The target is the putative Se/S carrier protein-like domain-containing protein from Clostridiaceae.

Target sequence: MDKYIVITFESVNFAMQTESVLKGKELAHQIIPTPREITLSCGLSVKTAYENIDIIKELIEDKSIRTKKMYVFEGLGSNKTFKEM

Starting binder, a nanobody: EVQLVESGGGLVQPGGSLRLSCAASGFTFSIALTGWFRQAPGQEREFVALIIWDGGRIDYSDSAKGRFTISRDNAKNTVYLQMNSLKPEDTGVYFCAALIEGPFDDPDDYPLYWGQGTQVTVSS

Predicted starting complex, target first:
């Protein structure tokens, strides 16, 4: 399924700290430019598989990572859609 | 064959200024997100400044705000970091970074590219 999560941040440092945490837990992820559809204060975001949603929520709850918002993206290429969680 | 080549580093006294340049090639610069990171010996690479392709969004670290200015010249494929009021804690290797927006269905289309770095040393 072409469904994934984009995590946004208040600062680039929080994005990079999140990347480090996900790398340490061996969760597949990618630093990406914040999608143009999302008007946010920080220009870097983290993309990860939708299947990781529960572990991301656990990391937020235990304060291992600090995030601003999460979005679910669905679809292919230029026809993709998204919604805030 | 993406290349990012930093220049402008050197030894400078506290309170001094340096201007770093990063010449980019091998990709479409005008649609890339670019920035600067730095790394002191024995420490993690840390964010300094980030600028989107049209210059409309700029992000600075807390330590850079008010002292450093990022800019870019899309006609010259170059990103700059003007560093003023330099302090010994600014010492480190400064890396140019570029992130290229591509299709989301291929995760290898979003690599974060790094230059080789240029040394900045702030000391008496």

All structures and outcomes below are computed predictions, and none has been measured in the laboratory.

## Mutant 1

When R57Y+E101Y+F104V is introduced into the starting design, predicted binding declines. Originally, binder Arg57 lies against target Gly43, binder Glu101 forms a salt bridge with target Arg36, and binder Phe104 rests on target Lys80. Tyrosine cannot supply that salt bridge, which may contribute, but the mutant has no reliable pose from which to read new contacts. The starting design remains the running best.

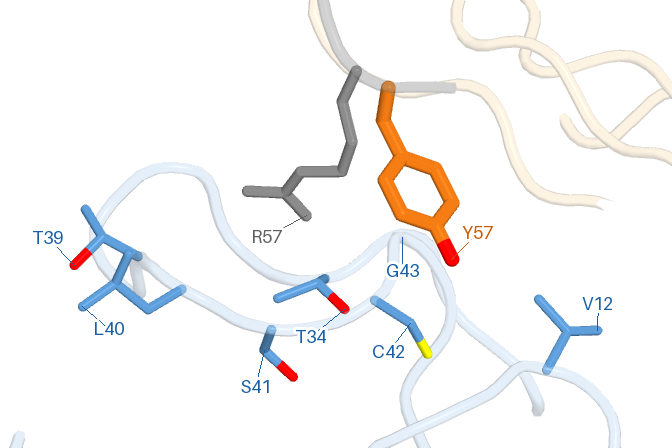
R57Y near target Thr34, Cys42 and Gly43, with the old side chain in gray, the new one in orange and target residues in blue. These views use one predicted model apiece and draw its polar contacts as dashes; some don't hold up in repeat predictions, and the text doesn't count them.

## Mutant 2

If the binder takes on W53E+R57Y+L99Y, its engagement with the target is predicted to be impaired. The mutations replace binder Trp53, which lies against target Arg36, along with binder Arg57 and Leu99, the latter nestled against target Ile31, Ile32 and Pro33. The new complex is uncertain, but tyrosine may fit that hydrophobic stretch less well than leucine.

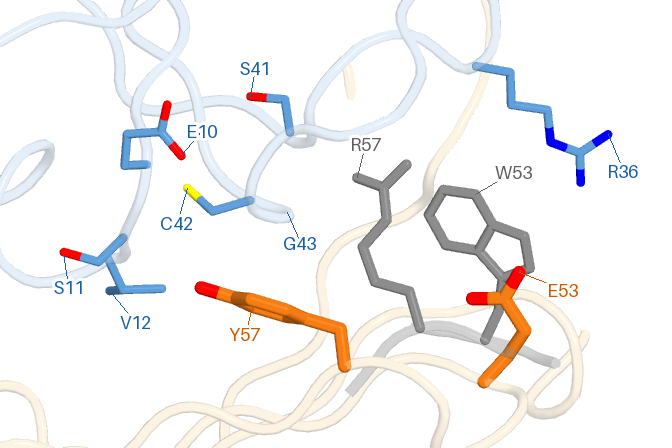
R57Y and W53E, with target Val12, Arg36, Cys42 and Gly43.

## Mutant 3

For L99P+D105S, the model expects binding to fall sharply. Binder Asp105 has no stable target contact, so suspicion falls on the binder's Leu99. Proline both shortens this side chain and constrains the CDR3 backbone. That explanation is an inference, since the mutations come together and the mutant cannot be placed with confidence.

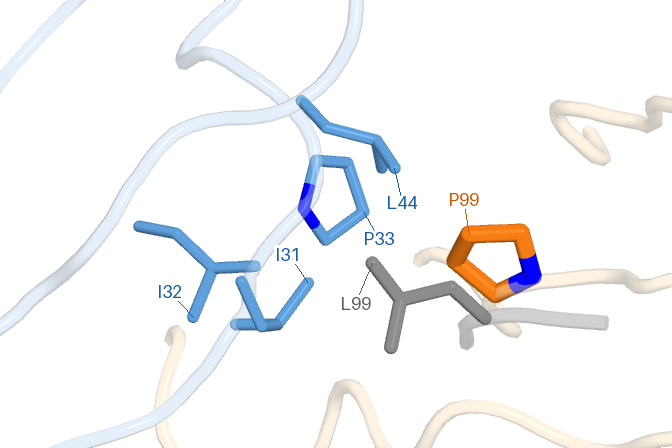
L99P beside target Ile31, Ile32, Pro33 and Leu44.

## Mutant 4

When R57L+Y110Q is introduced into the running best, modelled binding declines. Binder Tyr110 covers target Gln30, Ile32 and Pro33 and makes a backbone hydrogen bond to that glutamine. No dependable pose emerges for the mutant, although a flexible polar side chain is plausibly a poor substitute for a ring on this largely nonpolar surface.

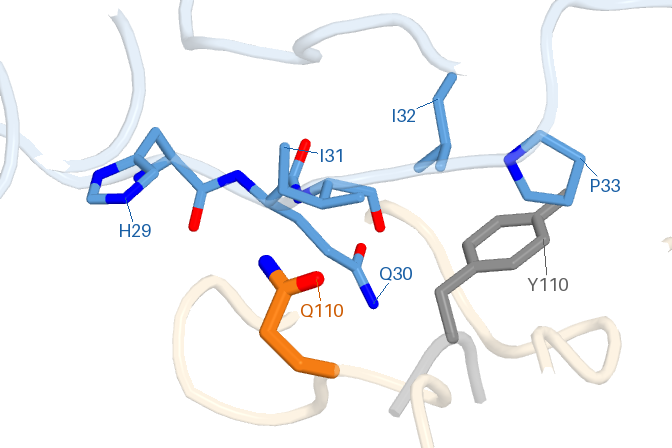
Y110Q laid onto the earlier design's pose, with target Gln30, Ile32 and Pro33.

## Mutant 5

If the binder takes on L33Y+R57P+Y110H, weaker engagement is expected. Binder Leu33, in CDR1, touches target Pro33 and Leu44. The mutant enlarges this side chain, puts a proline into CDR2 and swaps the binder's Tyr110 for a smaller, more polar ring. Its placement is unresolved, and the cost cannot be assigned to any one change.

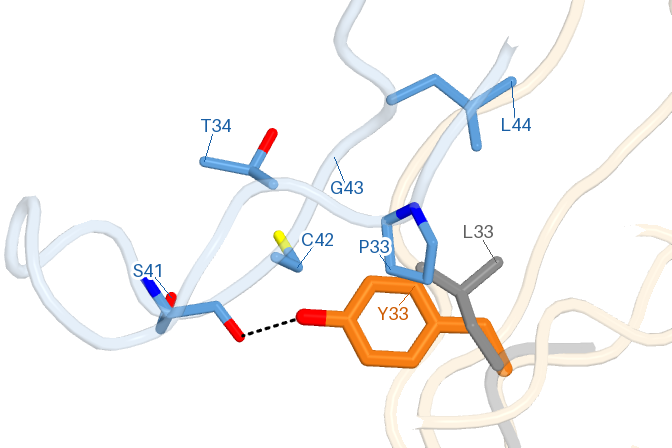
L33Y near target Pro33, Thr34 and Leu44.

## Mutant 6

For D59N+F104I, the model expects binding to fall. Binder Asp59 sits against target Val12 and Cys42 and hydrogen-bonds to the backbone of target Gly43. Asparagine keeps the shape without the charge and may be a weaker partner for that backbone. Isoleucine also removes the ring beside target Lys80, and with no trustworthy pose either could be responsible.

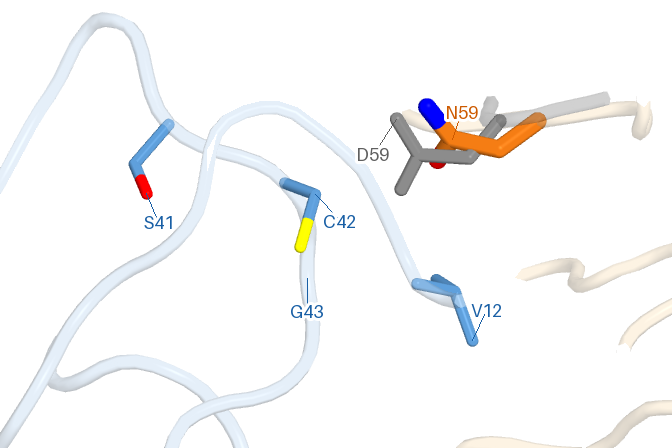
D59N beside target Val12, Ser41, Cys42 and Gly43.

## Mutant 7

When R57G+F104P enters the running best, computed binding declines. The large side chains that meet target Gly43 and Lys80 are replaced, and the model finds no convincing arrangement for the complex. Glycine loosens a backbone and proline restricts it, so altered loop shape may add to the loss of packing.

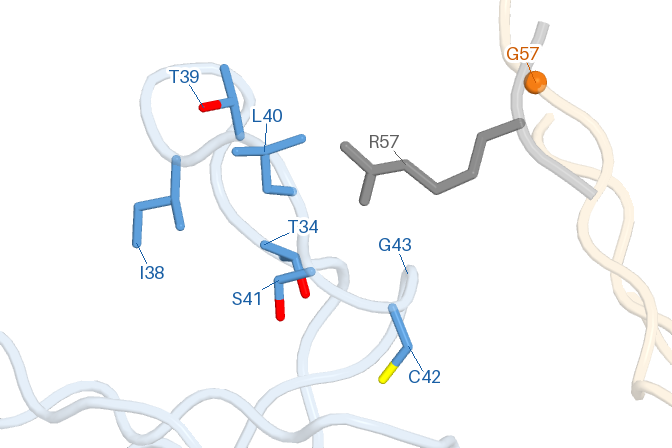
R57G near target Thr34, Ile38, Cys42 and Gly43.

## Mutant 8

If the binder takes on R57G+D59N+L99M, its engagement is predicted to be severely impaired. Both CDR2 mutations affect residues that meet target Gly43, while methionine replaces the branched leucine on target Ile31, Ile32 and Pro33. Disturbing both regions together may account for the size of the drop, though the new contacts are unknown.

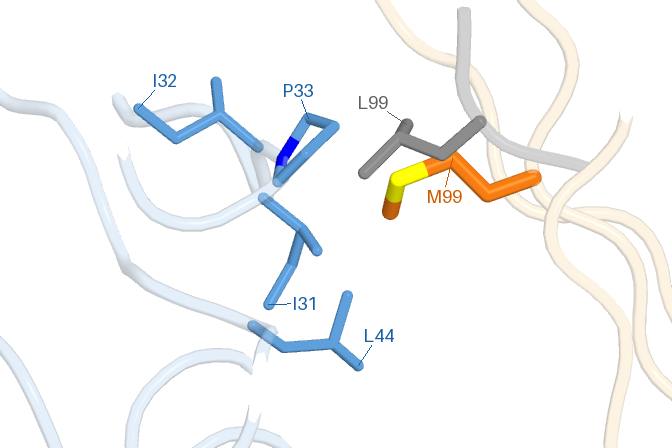
L99M beside target Ile31, Ile32, Pro33 and Leu44.

## Mutant 9

For L50I+D59I, the model expects binding to fall steeply. Binder Leu50 rests against target Leu44, and isoleucine moves its branch closer to the backbone. At binder position 59, an isoleucine side chain cannot hydrogen-bond to target Gly43. Either could matter, but the predicted complex is too uncertain to tell.

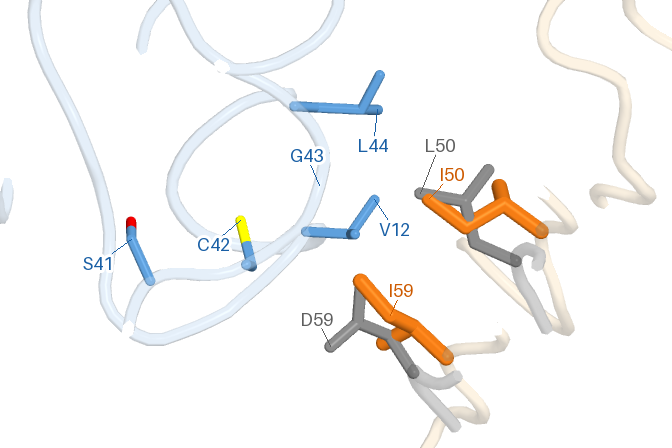
D59I and L50I, with target Val12, Cys42, Gly43 and Leu44.

## Mutant 10

When L50H+L99V+F104L is introduced, predicted binding declines. Histidine brings polarity to the position facing target Leu44, valine has less reach toward target Ile31, Ile32 and Pro33, and leucine replaces the ring on target Lys80. Poorer hydrophobic packing is a reasonable inference, with no reliable pose to support it. The starting design is still the running best.

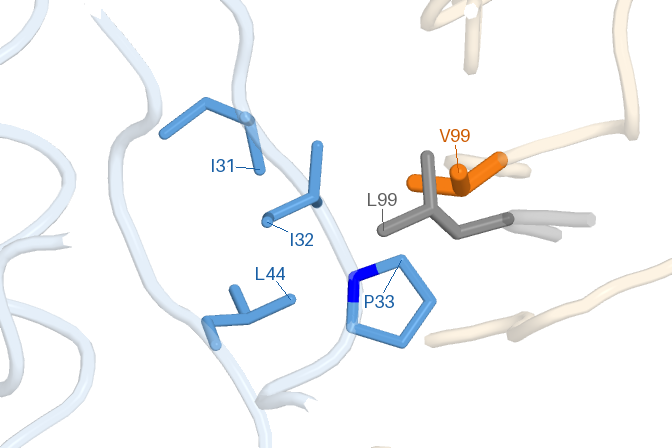
L99V beside target Ile31, Ile32, Pro33 and Leu44.

## Mutant 11

If the binder takes on G102L+Y110F+P111R, its engagement is predicted to be enhanced. Binder Phe110 keeps a ring on target Ile32 and Pro33 but gives up tyrosine's packing and backbone hydrogen bond with target Gln30. Binder Pro111 only grazes that glutamine, and neither its replacement nor either residue at binder position 102 makes a lasting contact.

Elsewhere, binder Arg57 gains packing on target Thr34 and a hydrogen bond to the backbone of target Ile38. The benefit may therefore come from a shift in how the binder sits, and no single mutation can be credited. All three are carried forward in the new running best.

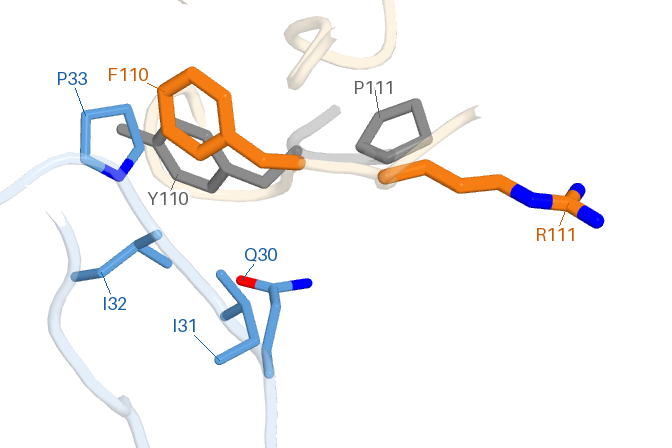
Y110F and P111R, with target Gln30, Ile31, Ile32 and Pro33.

## Mutant 12

For L50V+L99Y+F110I, the model expects a large fall in binding. In the running best, binder Leu50 covers target Gly43 and Leu44, while binder Leu99 and Phe110 share target Ile32 and Pro33. The mutant has no well-defined pose. Reshaping all these side chains at once probably spoils their fit, even though the replacements are largely nonpolar.

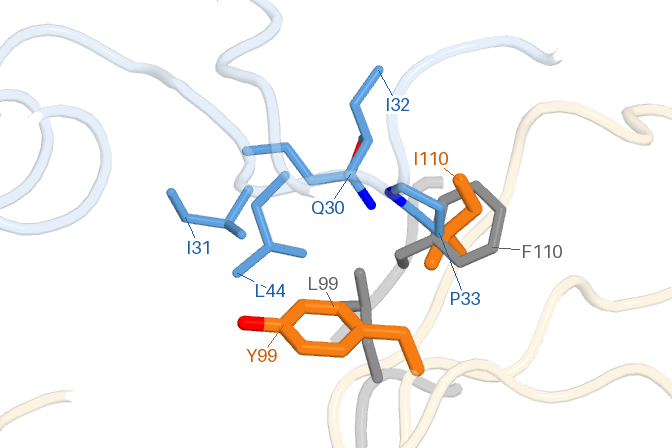
L99Y and F110I, with target Ile31, Ile32, Pro33 and Leu44.

## Mutant 13

When F110S alone is introduced into the running best, predicted binding declines. Binder Ser110 touches target Gln30 and makes a backbone hydrogen bond to it, but the ring's packing on target Ile32 and Pro33 is gone. Binder Glu101 gains contact with target Pro33. The binder also loses the Arg57 hydrogen bond to the target Thr34 backbone, the Asp108 salt bridge to target Lys80 and the Asp109 hydrogen bond to target Gln30. This isolated change suggests that the ring both covers nonpolar surface and steadies other contacts, and Phe110 is retained.

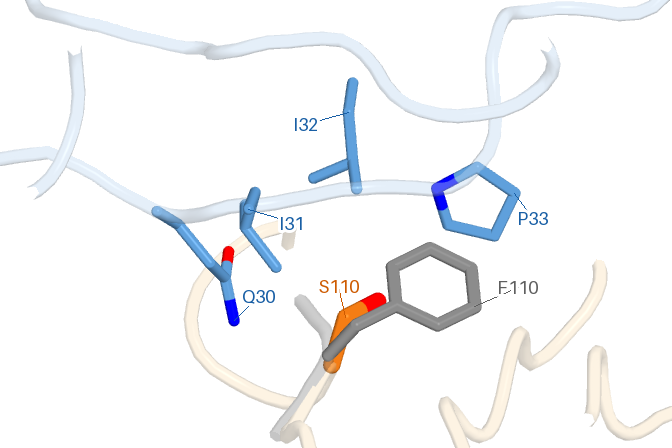
F110S beside target Gln30, Ile31, Ile32 and Pro33.

## Mutant 14

If the binder takes on L33T+D108Y, stronger engagement is expected. Binder position 108 trades its salt bridge with target Lys80 for packing on target Pro35, Phe73 and Lys80, plus a backbone hydrogen bond to target Lys47. An aromatic side chain suits these rings and the aliphatic stem of lysine. Binder Asp106 takes over the salt bridge, and also touches and hydrogen-bonds to target Tyr4.

Binder Thr33 only brushes target Pro33, where leucine covered both it and target Leu44, and binder Arg57 loses its hydrogen bond to the target Thr34 backbone. The contacts point toward D108Y as the source of the gain, but neither mutation is tested alone. Both are carried forward in the new running best.

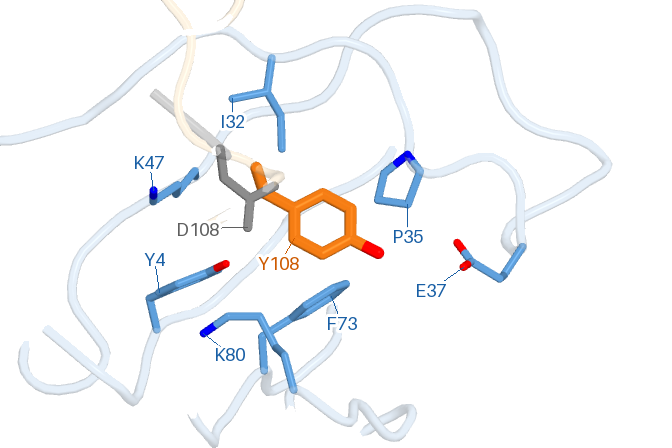
D108Y among target Tyr4, Pro35, Lys47, Phe73 and Lys80.

## Mutant 15

For R57Y+L99A+D109Y, the model expects binding to fall markedly. In the running best, binder Arg57 touches target Cys42, and binder Asp109 hydrogen-bonds to target Gln30 and forms a salt bridge with target Lys47. Losing that acidic group along with most of the binder's Leu99 side chain could explain the result, although the mutant cannot be positioned reliably.

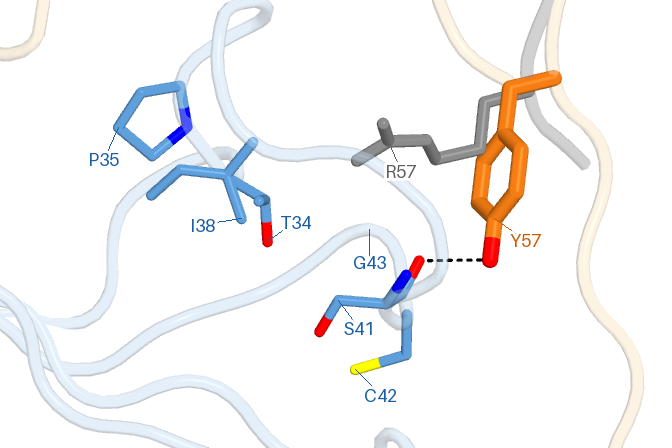
R57Y near target Thr34, Ile38, Cys42 and Gly43.

## Mutant 16

When L50S+L99Y+D106Q is introduced, modelled binding declines greatly. Binder Ser50 loses target Gly43 and scarcely reaches target Leu44, while binder Tyr99 keeps target Ile31 and Pro33 but misses Ile32. Binder Gln106 merely skims target Leu76, giving up aspartate's contacts with target Tyr4 and salt bridges to target Lys47 and Lys80.

The binder also loses Phe37 packing on target Met16, the Phe47 backbone hydrogen bond to target Asn13 and the Asp109 bond to target Gln30. New packing by binder Thr33 on target Pro33, and by binder Phe47 on target Met16 and Leu44, apparently does not compensate.

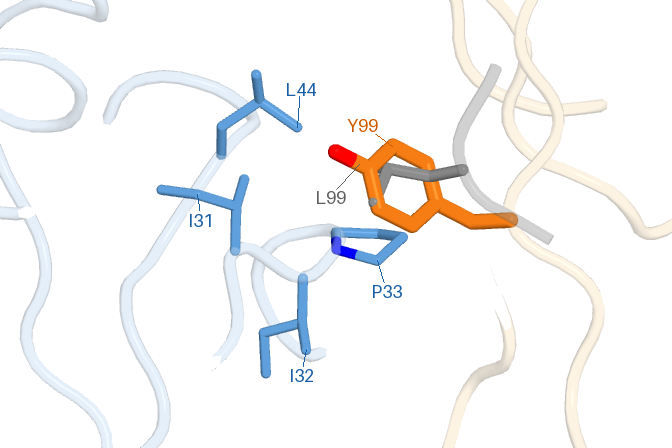
L99Y beside target Ile31, Ile32, Pro33 and Leu44.

## Mutant 17

If the binder takes on Y108L+F110T, its engagement is predicted to be much weaker. The aromatic packing on target Pro35, Phe73, Lys80, Ile32 and Pro33 disappears. Binder Leu108 makes only glancing contact with target Gln30 and Lys47, as does binder Thr110 with target Glu19 and Lys23. Binder Asp106 lets go of target Tyr4 and its salt bridge to target Lys80, while binder Leu112 meets target Met16. These changed partners suggest that CDR3 slips from its site without the rings.

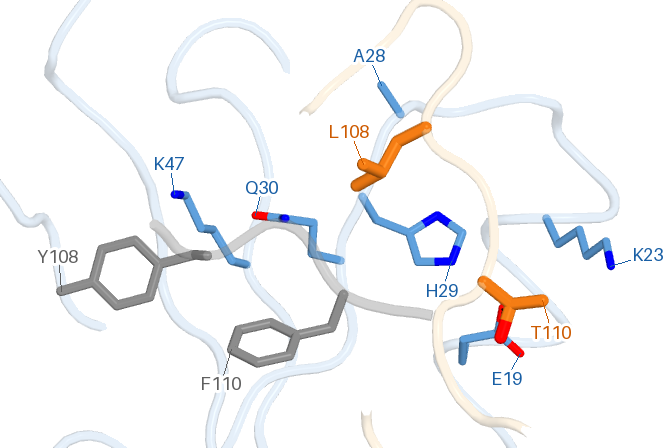
Y108L and F110T, with the old binder laid onto the new pose, near target Glu19, Lys23, Gln30 and Lys47.

## Mutant 18

For L50E+D59M+D106Q, the model expects binding to fall sharply. Glutamate puts a charge at the position facing target Leu44, methionine removes the carboxylate beside the target Gly43 backbone, and glutamine cannot form salt bridges with target Lys47 and Lys80. Each is a plausible cost, but no credible pose is available to distinguish them.

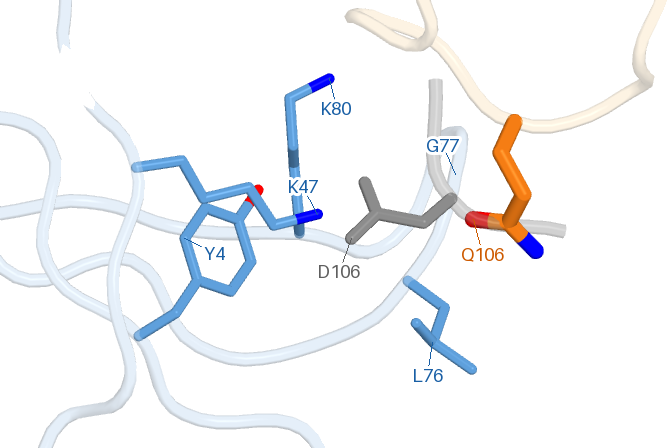
D106Q near target Tyr4, Lys47, Leu76 and Lys80.

## Mutant 19

When I52S is introduced into the running best, predicted binding improves. Neither isoleucine nor serine at this CDR2 position makes a persistent target contact, and binder Phe47 loses its backbone hydrogen bond to target Asn13. The gain belongs to this mutation alone, but the contacts do not explain it. I52S is carried forward.

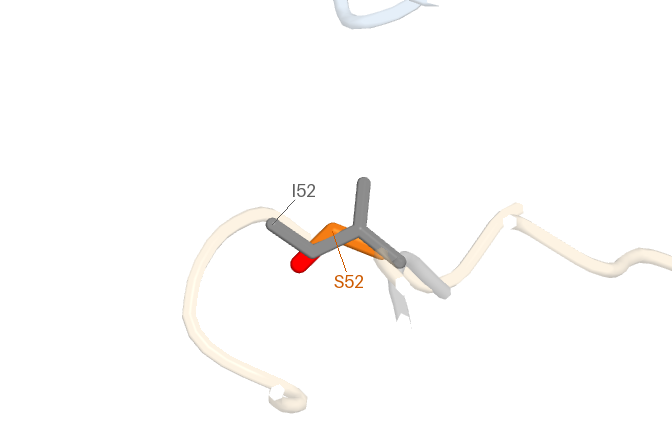
I52S, with no target residue close enough to be drawn.

## Final design

The overall best is mutant 19, which carries L33T+I52S+G102L+D108Y+Y110F+P111R. It is predicted to bind far better than the starting design, with moderate confidence in the modelled interface.

Final sequence: EVQLVESGGGLVQPGGSLRLSCAASGFTFSIATTGWFRQAPGQEREFVALISWDGGRIDYSDSAKGRFTISRDNAKNTVYLQMNSLKPEDTGVYFCAALIELPFDDPYDFRLYWGQGTQVTVSS

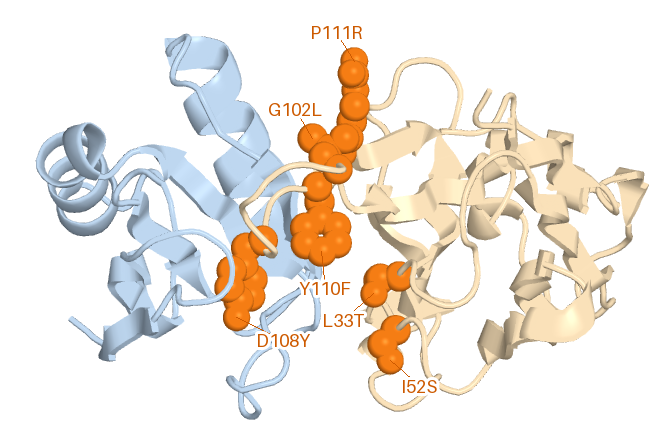
The whole final complex, with the target in pale blue, the binder in pale orange and side chains that differ from the start as orange spheres.

The predictions favor hydrophobic cover for target Ile31, Ile32 and Pro33, supplied by leucine at binder position 99 and an aromatic ring at 110, preferably phenylalanine. They also favor tyrosine at binder position 108, against target Pro35, Phe73 and Lys80. Acidic binder residues flank it: Asp106 and Asp109 pair with target Lys47 and hydrogen-bond to target Tyr4 and Gln30, respectively.

Outside CDR3, the favored binder keeps Leu50 on target Gly43 and Leu44, with Arg57 and Asp59 hydrogen-bonding to the target backbone at Ile38 and Gly43. Its framework residues Phe37 and Phe47, never varied, cover target Met16 and Val12. Serine is preferred to isoleucine at binder position 52, and threonine is tolerated at 33.

The predictions disfavor removing the binder's rings at 108 and 110, neutralizing its aspartates at 59, 106 and 109, or replacing its Leu50, Arg57 or Leu99. Only the warning at position 110 rests on a single mutation, and the rest are inferred from combined changes.